# Fitting an antibody to a bacterial lysozyme

This site on a lysozyme from Hungatella hathewayi posed a problem of mixed chemistry. Aromatic rings, which favor burial, lay among polar side chains, charges and loop backbone, which need water or hydrogen-bond partners. The binder, an antibody Fv, had to accommodate both. All structures and outcomes here came from computation, not experiment.

Target sequence: MNPEILRGTWERTETGIWKFRQTGGAYAVSRWGMVDGLWYYFDGEGRMLTGWQYINHQWYYLCTVEDTKIKINLKEGAMATGWHFDSAYQAWFYLGTDGAMAVGQREIDGKRYYFNPESDGTKGALQKEEEIL

Starting design: VH: EVQLQESGPSLVKPSQTLSLTCSVTGDSSTLFVWSWIRKFPGNKLEYMGYILLNGDTFYHPSLKSRISITRDTSKNQYYLQLNSVTTEDTATYYCASTGFKVWGAGTTVTVSS VL: DIVLTQSPATLSVTPGDSVSLSCRASQSVSSFLHWYQQKSHESPRLLIKYASYSVSGIPSRFSGSGSGTDFTLSINSVETEDFGMYFCQQLKKAPTTFGGGTKLEIK

Predicted structure:
């Protein structure tokens, strides 16, 4: 992912949508970009995406404004990594270090987990936790 | 299978604290979130909040100043505390878990002088 | 808070009739809507999850449809054990909220 670091300024539309104007004047569009150490995704119209997003055949969770009201230090639009509880699903999800949503069996911190691999409306939701022998 | 059961006083005086326990029996390896819901006279349901296995909580904004949800994972018990109750807190209280598929039987609490 | 409006408030039917219960949200909840049955002196029973997904152990005569703001629970050929209260619940936006219910009663 070269060159991944974006330089420029954040701009907010009147409707509250964020865009990133790069040095040189063009908005970041249709891409991931790292700004201040955090990953963001911009659609074809330059809009910073939030929430669950299907990008290049993988699910990601991008911090919502509602998330920033609950947890200190979250940035709207920033790609989540690690454990994420989603109250709409009433379930835990795990986002890898690359942000991709885990499915199936995973070993995390010495425990085995099973995340729903089925596209039944709850893909990626934690279904079971087991000890590792 | 897993079962949830609420317990606590059936009568509480106004201005006191309502304390309820949700006891979990059976295999809970598939349960990760515990919610409290109440049903008022007249069949109105209100979501009160949840606690997660890691201890994180969410509280309904209208209750946030009076509510506490806690847990004791060693006993498989989850607790509701509602401070400064009034007669408007009279309801049947339920605990429910992951996905709202598993509910306790409910416990009716009357707040009266 | 998202308000869920259920209609009709009461629905009187004869066993064998097919019925539809309505739930309307004050704003879009996408497909994050559950349906419950509650009989007297019982806890709620989850019937349909995420607008249209079946729940294990629920008779196939129960089905759900809709997305956005308008949702329907359908019961094909109502049986005597189906009489009771029916509630919808949205999970899209915290706090999750419930509709006021529809009472299904024998005619």
């Amino acid at each position: 992912m070269n060159p991944e670091i974006l330089r420029g300024t954040w701009e907010r539309t009147e409707t509250g949508i964020w865009k990133f104007r790069q040095t040189g004047g063009a908005y970041a569009v249709s891409r991931w970009g790292m700004v201040d150490g955090l990953w963001y995704y911009f659609d074809g119209e330059g809009r910073m995406l939030t929430g669950w997003q299907y990008i290049n055949h993988q699910w990601y969770y991008l911090c919502t404004v509602e998330d920033t009201k609950i947890k200190i230090n979250l940035k709207e639009g920033a790609m989540a990594t690690g454990w994420h509880f989603d109250s709409a699903y009433q379930a835990w999800f795990y986002l890898g270090t690359d942000g991709a949503m885990a499915v199936g069996q995973r070993e995390i911190d010495g425990k085995r987990y099973y995340f729903n691999p089925e596209s039944d409306g709850t893909k990626g939701a934690l279904q079971k936790e087991e000890e590792i022998l | 299978e897993v079962q949830l059961q609420e317990s606590g006083p059936s009568l509480v005086k106004p201005s006191q604290t309502l304390s309820l326990t949700c006891s979990v029996t059976g295999d809970s390896s598939t349960l990760f979130v515990w919610s409290w819901i109440r049903k008022f006279p007249g069949n109105k349901l209100e979501y009160m909040g949840y606690i997660l296995l890691n201890g994180d909580t969410f509280y309904h904004p209208s209750l946030k100043s009076r509510i506490s949800i806690t847990r004791d994972t060693s006993k498989n018990q989850y607790y509701l505390q509602l401070n400064s109750v009034t007669t408007e807190d009279t309801a049947t209280y339920y605990c429910a878990s992951t996905g709202f598929k598993v509910w306790g039987a409910g416990t009716t609490v009357t707040v009266s002088s | 808070d998202i308000v869920l409006t259920q209609s009709p408030a009461t629905l009187s039917v004869t066993p064998g009739d097919s019925v539809s219960l309505s739930c309307r949200a004050s704003q879009s909840v996408s497909s994050f809507l559950h349906w419950y049955q509650q009989k007297s002196h019982e806890s709620p029973r989850l019937l349909i999850k995420y607008a249209s997904y079946s729940v294990s152990g629920i008779p196939s005569r129960f089905s759900g449809s809709g997305s956005g703001t308008d949702f329907t629970l359908s019961i094909n050929s109502v049986e005597t054990e189906d009489f009771g209260m029916y509630f919808c619940q949205q999970l899209k936006k915290a706090p999750t909220t419930f509709g006021g219910g529809t009472k299904l009663e024998i005619k």

Numbering runs sequentially along each chain, without an antibody numbering scheme.

## The light-chain CDR3

The first variant carried light-chain A94->P, where the alanine had no steady contact with the target. The change was predicted to be tolerated, and the starting design was retained. Proline only grazed target S87, probably too little to matter.

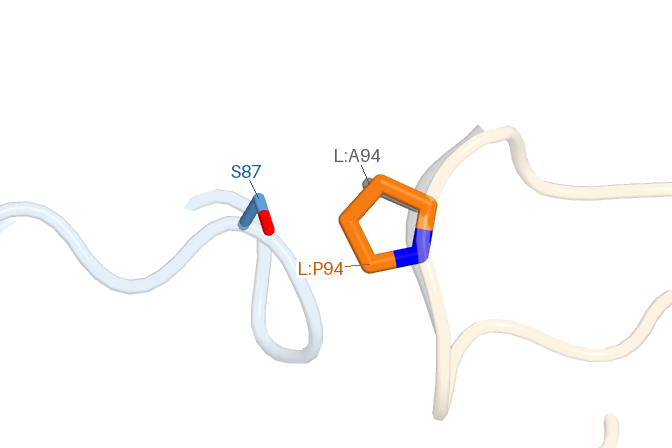
Light-chain A94->P near target S87, with the old side chain gray, the new one orange and the target blue. Each close-up shows one of several predicted models, with close polar atoms joined by dashes; the text follows the consensus of the predictions, so the two can differ.

Light-chain L91->I altered a leucine resting against target A88. Computed binding went down, and the change was dropped. No reliable pose emerged. Isoleucine is just as hydrophobic but branches closer to the backbone, so shape may have been the difficulty.

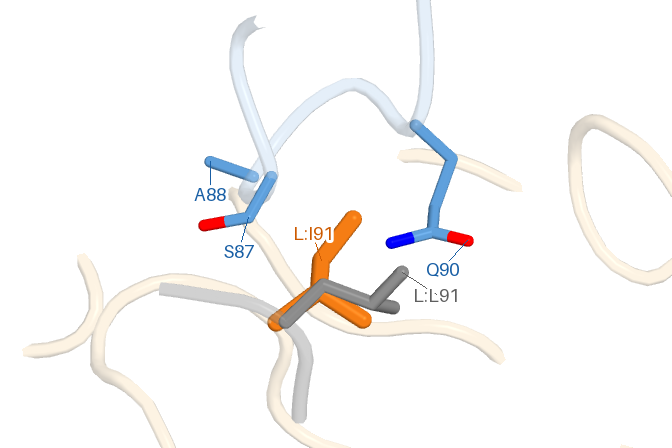
Light-chain L91->I with target S87, A88 and Q90.

## The CDR2 loops

Heavy-chain N54->D put a charge on a residue lying against target W92. Computed binding held level, so the asparagine stayed. Aspartate made the same contact, suggesting that similar shape mattered more here than charge.

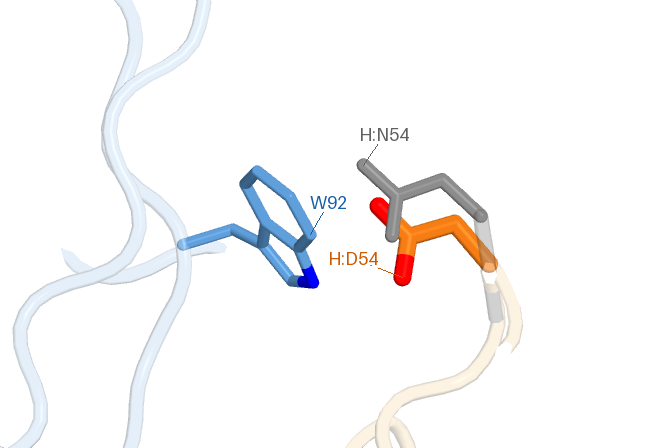
Heavy-chain N54->D beside target W92.

Light-chain Y53->D replaced a ring covering target D120 and G121. This was predicted to be severely damaging and was discarded. The complex could not be modelled with confidence. Losing the flat surface and bringing a carboxylate near target D120 were both plausible costs.

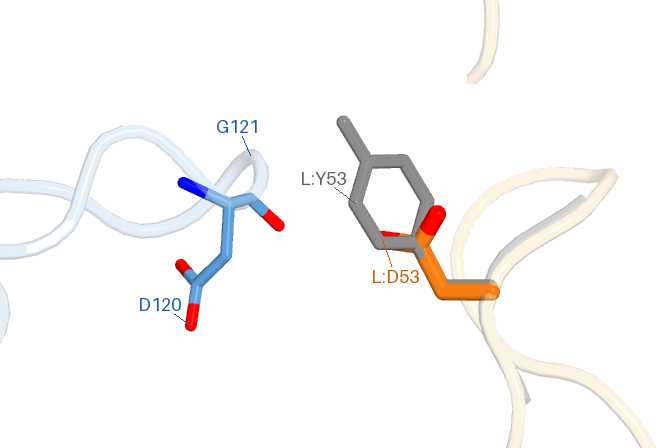
Light-chain Y53->D, laid onto the earlier design's pose, with target D120 and G121.

## Around the target's glutamine

Heavy-chain G99->Q added a side chain in CDR3, where glycine had only brushed target Q90. Computed binding went up, making this the best design so far. The glutamine lay against target Q90, presumably filling unused space, while heavy-chain V33 lost that contact. Elsewhere, heavy-chain S29 gained contact with target K128 and a backbone-to-backbone hydrogen bond with target E129.

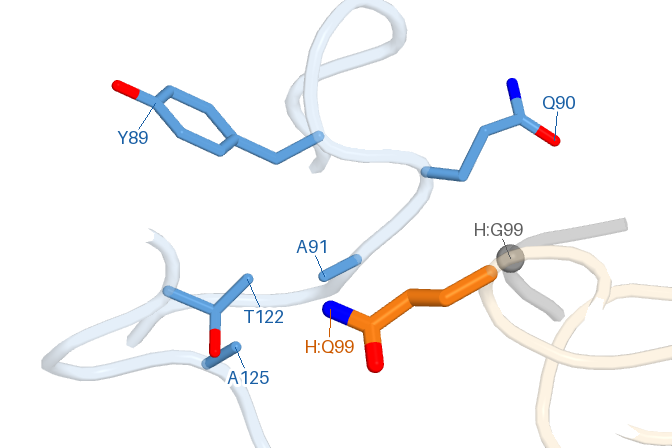
Heavy-chain G99->Q with target Y89, Q90 and A91.

## The aromatic contacts

Heavy-chain L52->V shortened a side chain touching target F85 and W92. The change was predicted to be advantageous and was carried forward. Valine kept both partners, so local contacts did not explain the gain. The interface may have settled differently: heavy-chain Y50 reached target S87, while heavy-chain Q99 and light-chain Y50 hydrogen-bonded to the backbone of target Q90 and A88, respectively.

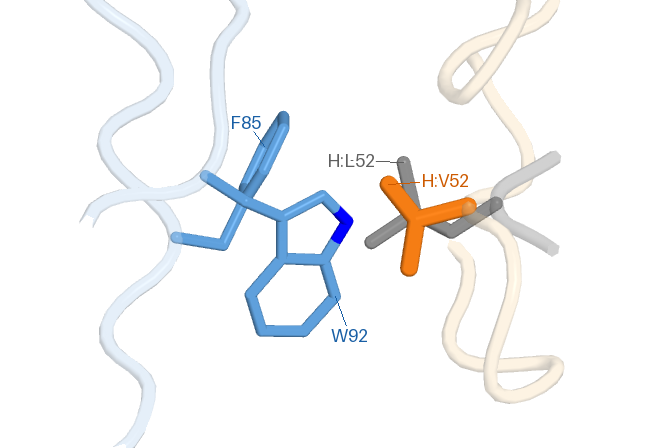
Heavy-chain L52->V against target F85 and W92.

Light-chain Y50->E replaced a tyrosine that hydrogen-bonded to the backbone of target A88 and Y89 and leaned on target Y89 and T122. Computed binding went down, and the tyrosine was kept. Glutamate touched target Y89 and G121 but made neither bond, probably because it lacked tyrosine's hydroxyl donor. A new hydrogen bond from light-chain K49 to target T122 evidently did not compensate.

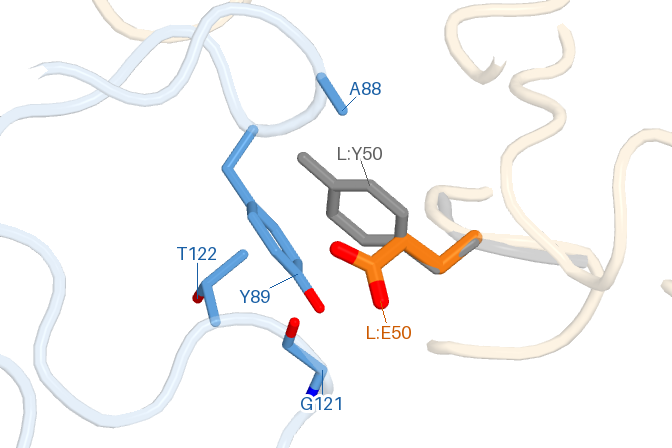
Light-chain Y50->E with target A88, Y89, G121 and T122.

Heavy-chain V52->L restored the leucine at the contact with target F85 and W92, alongside heavy-chain L53->N, where leucine had skimmed target W92 and E129. The pair was predicted to be advantageous and became the best design so far. Heavy-chain L52 kept both aromatic partners, and N53 hydrogen-bonded to target W92. Heavy-chain T30 gained target K128, F32 gained target W92, and Y50 lost target S87. Since leucine alone had ranked below valine, the asparagine probably helped, though it was never tested alone.

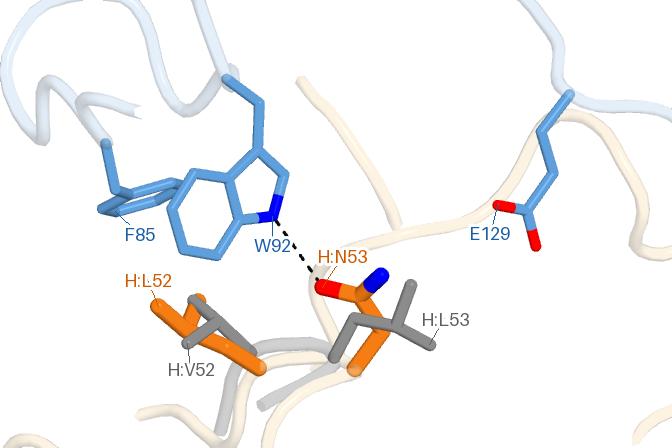
Heavy-chain V52->L and L53->N with target F85, W92 and E129.

## Across the middle of the site

The next variant combined heavy-chain S35->R with light-chain Y50->M and Y53->G. The serine had lightly touched target Q90, the first tyrosine had engaged target Y89 and T122, and the second had covered target D120 and G121. Computed binding went down steeply, and all three changes were rejected. No dependable pose remained. Losing both rings was a likely cause, although arginine might also have crowded the interface.

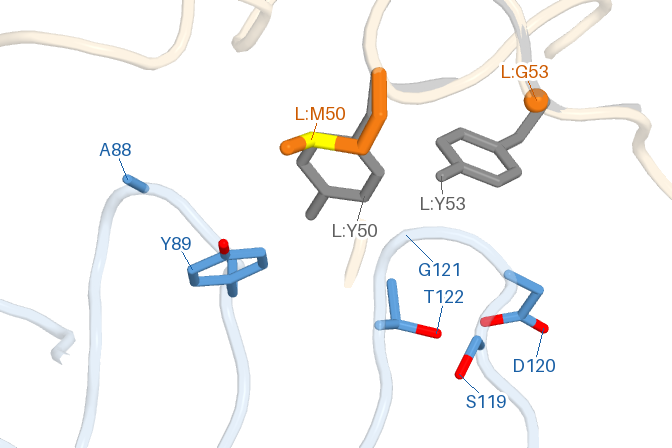
Light-chain Y50->M and Y53->G, laid onto the earlier design's pose, with target Y89, D120, G121 and T122.

Heavy-chain L52->K and N53->G changed the leucine against target F85 and W92 and the asparagine bonded to target W92. The prediction was of severe damage, so neither was kept. Lysine still reached both rings, but glycine made no steady contact. Heavy-chain F32 lost target W92, while heavy-chain Y50 gained target Q90. The missing hydrogen bond and a charge in hydrophobic surroundings could each have contributed.

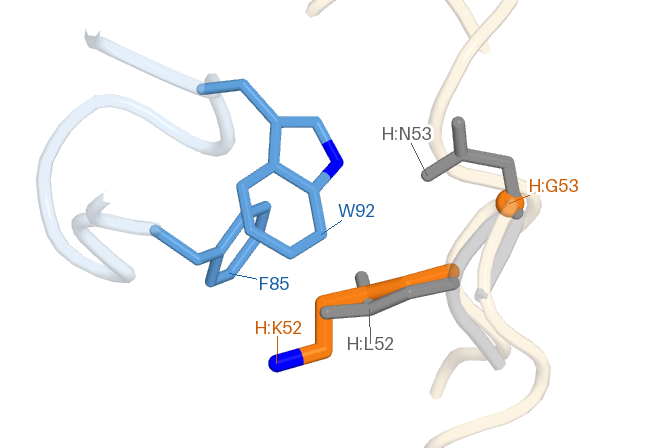
Heavy-chain L52->K and N53->G beside target F85 and W92.

Heavy-chain F100->T and light-chain F32->W replaced rings that met target Q90 and target A88 and Y89, respectively. Together they were predicted to be highly damaging and were set aside. Without a trustworthy pose, a cavity left by threonine could not be distinguished from crowding by tryptophan.

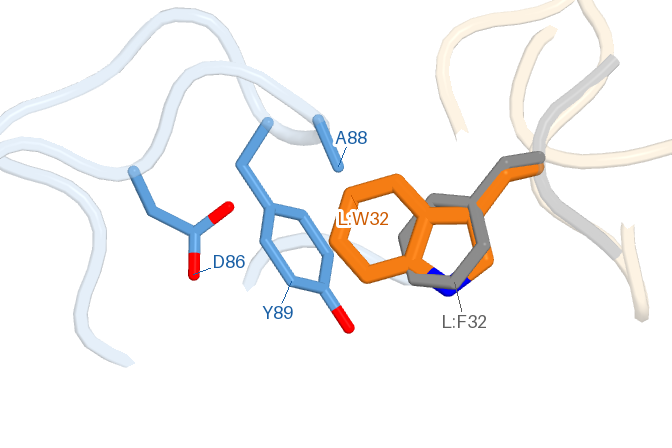
Light-chain F32->W, laid onto the earlier design's pose, with target D86, A88 and Y89.

## The heavy-chain CDR1 edge and the light-chain loops

Heavy-chain S29->V was paired with light-chain L91->F. The serine had touched target K128 and bonded through its backbone to target E129; the leucine had met target A88. Computed binding went down sharply, and the pair was discarded. Valine kept the backbone bond, but both it and heavy-chain T30 lost target K128. Phenylalanine still met target A88, and heavy-chain Q99 gained a bond to the backbone of target Y89. The loosened edge or the bulkier ring may have been responsible.

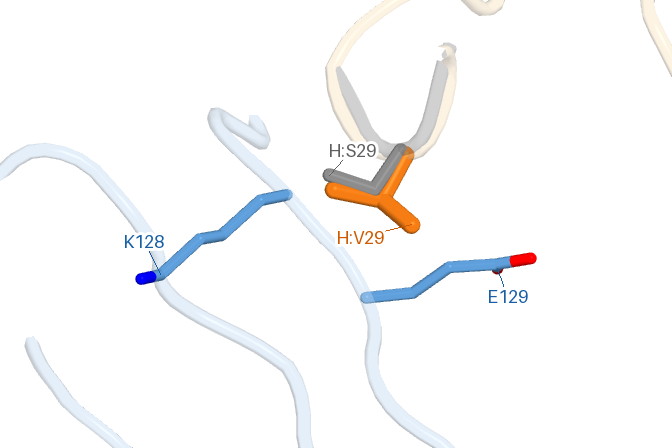
Heavy-chain S29->V with target K128 and E129.

Heavy-chain T30->I, at a contact with target K128, came with light-chain A94->L and T96->F, at positions without steady contacts. Computed binding went up, and this became the best design so far. Isoleucine stayed against target K128, leucine reached target S87, and phenylalanine reached target S87 and Q90. Larger hydrophobic side chains plausibly extended the buried surface, but no single change could be credited.

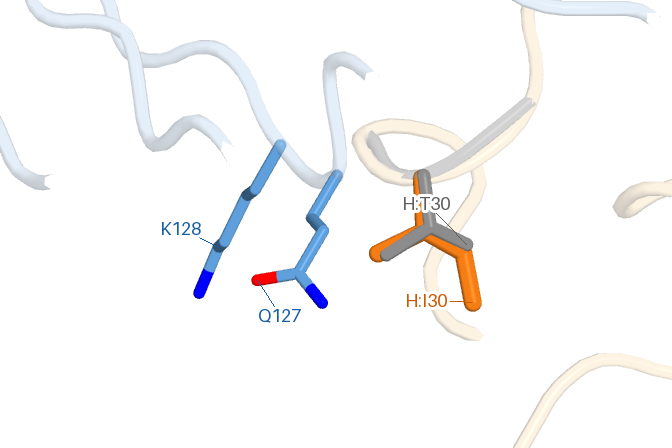
Heavy-chain T30->I with target Q127 and K128.

Heavy-chain F32->G removed a ring nestled among target W92 and L126 through E129. With it came light-chain Y50->H, at the tyrosine bonded to the backbone of target A88 and Y89. The variant was predicted to be severely damaging and was not retained. Glycine had no steady contact, and histidine touched only target Y89, without the bonds. Heavy-chain L31 reached target L126 and E129, but heavy-chain S29 and I30 lost their hold. Both halves of the interface had apparently lost an anchor.

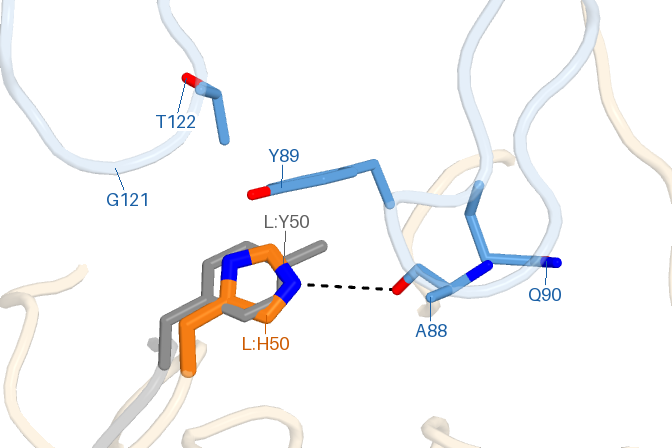
Light-chain Y50->H with target A88, Y89 and T122.

Heavy-chain S29->D, beside target K128 and E129, was combined with light-chain K49->R and L91->A. The framework lysine had formed a salt bridge with target D120, and the leucine had rested on target A88. Computed binding went down, leaving the best design so far unchanged. Aspartate preserved the serine's contacts, but arginine lost the salt bridge and only grazed target T122. Alanine scarcely reached target A88, and light-chain Y50 lost its bonds to the target backbone. These losses pointed toward the light-chain changes, without isolating either.

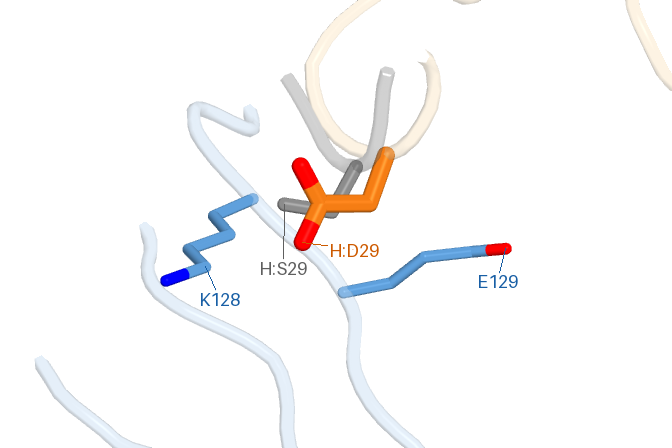
Heavy-chain S29->D with target K128 and E129.

## The whole interface

The best design overall carried heavy-chain T30->I, L53->N and G99->Q with light-chain A94->L and T96->F. Its predicted binding was far better than the starting design's, and its interface was modelled with confidence.

Final design: VH: EVQLQESGPSLVKPSQTLSLTCSVTGDSSILFVWSWIRKFPGNKLEYMGYILNNGDTFYHPSLKSRISITRDTSKNQYYLQLNSVTTEDTATYYCASTQFKVWGAGTTVTVSS VL: DIVLTQSPATLSVTPGDSVSLSCRASQSVSSFLHWYQQKSHESPRLLIKYASYSVSGIPSRFSGSGSGTDFTLSINSVETEDFGMYFCQQLKKLPFTFGGGTKLEIK

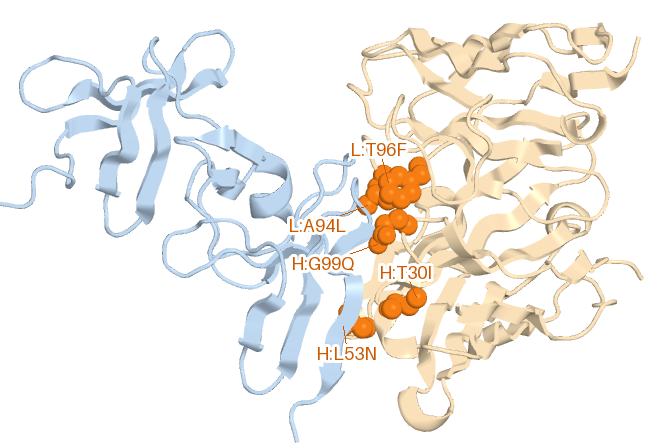
The final complex, with the target pale blue, the binder pale orange and side chains differing from the start as orange spheres.

The predictions favored a compact hydrophobic side chain at heavy-chain 52 against target F85 and W92, asparagine at heavy-chain 53 bonding to W92, and glutamine at heavy-chain 99 engaging target Q90. They also favored light-chain tyrosines at 50 and 53, the first bonding to the backbone of target A88 and Y89, the second covering target D120 and G121. Light-chain L91 suited target A88.

Combined changes gave less certain support for phenylalanines at heavy-chain 32 and 100 and light-chain 32, and for the salt bridge between light-chain K49 and target D120. The same caution applied to hydrophobic bulk at heavy-chain 30, by target K128, and light-chain 94 and 96, by target S87. The predictions argued against acids in place of the light-chain tyrosines, reshaping light-chain L91, and stripping contacting side chains down to glycine.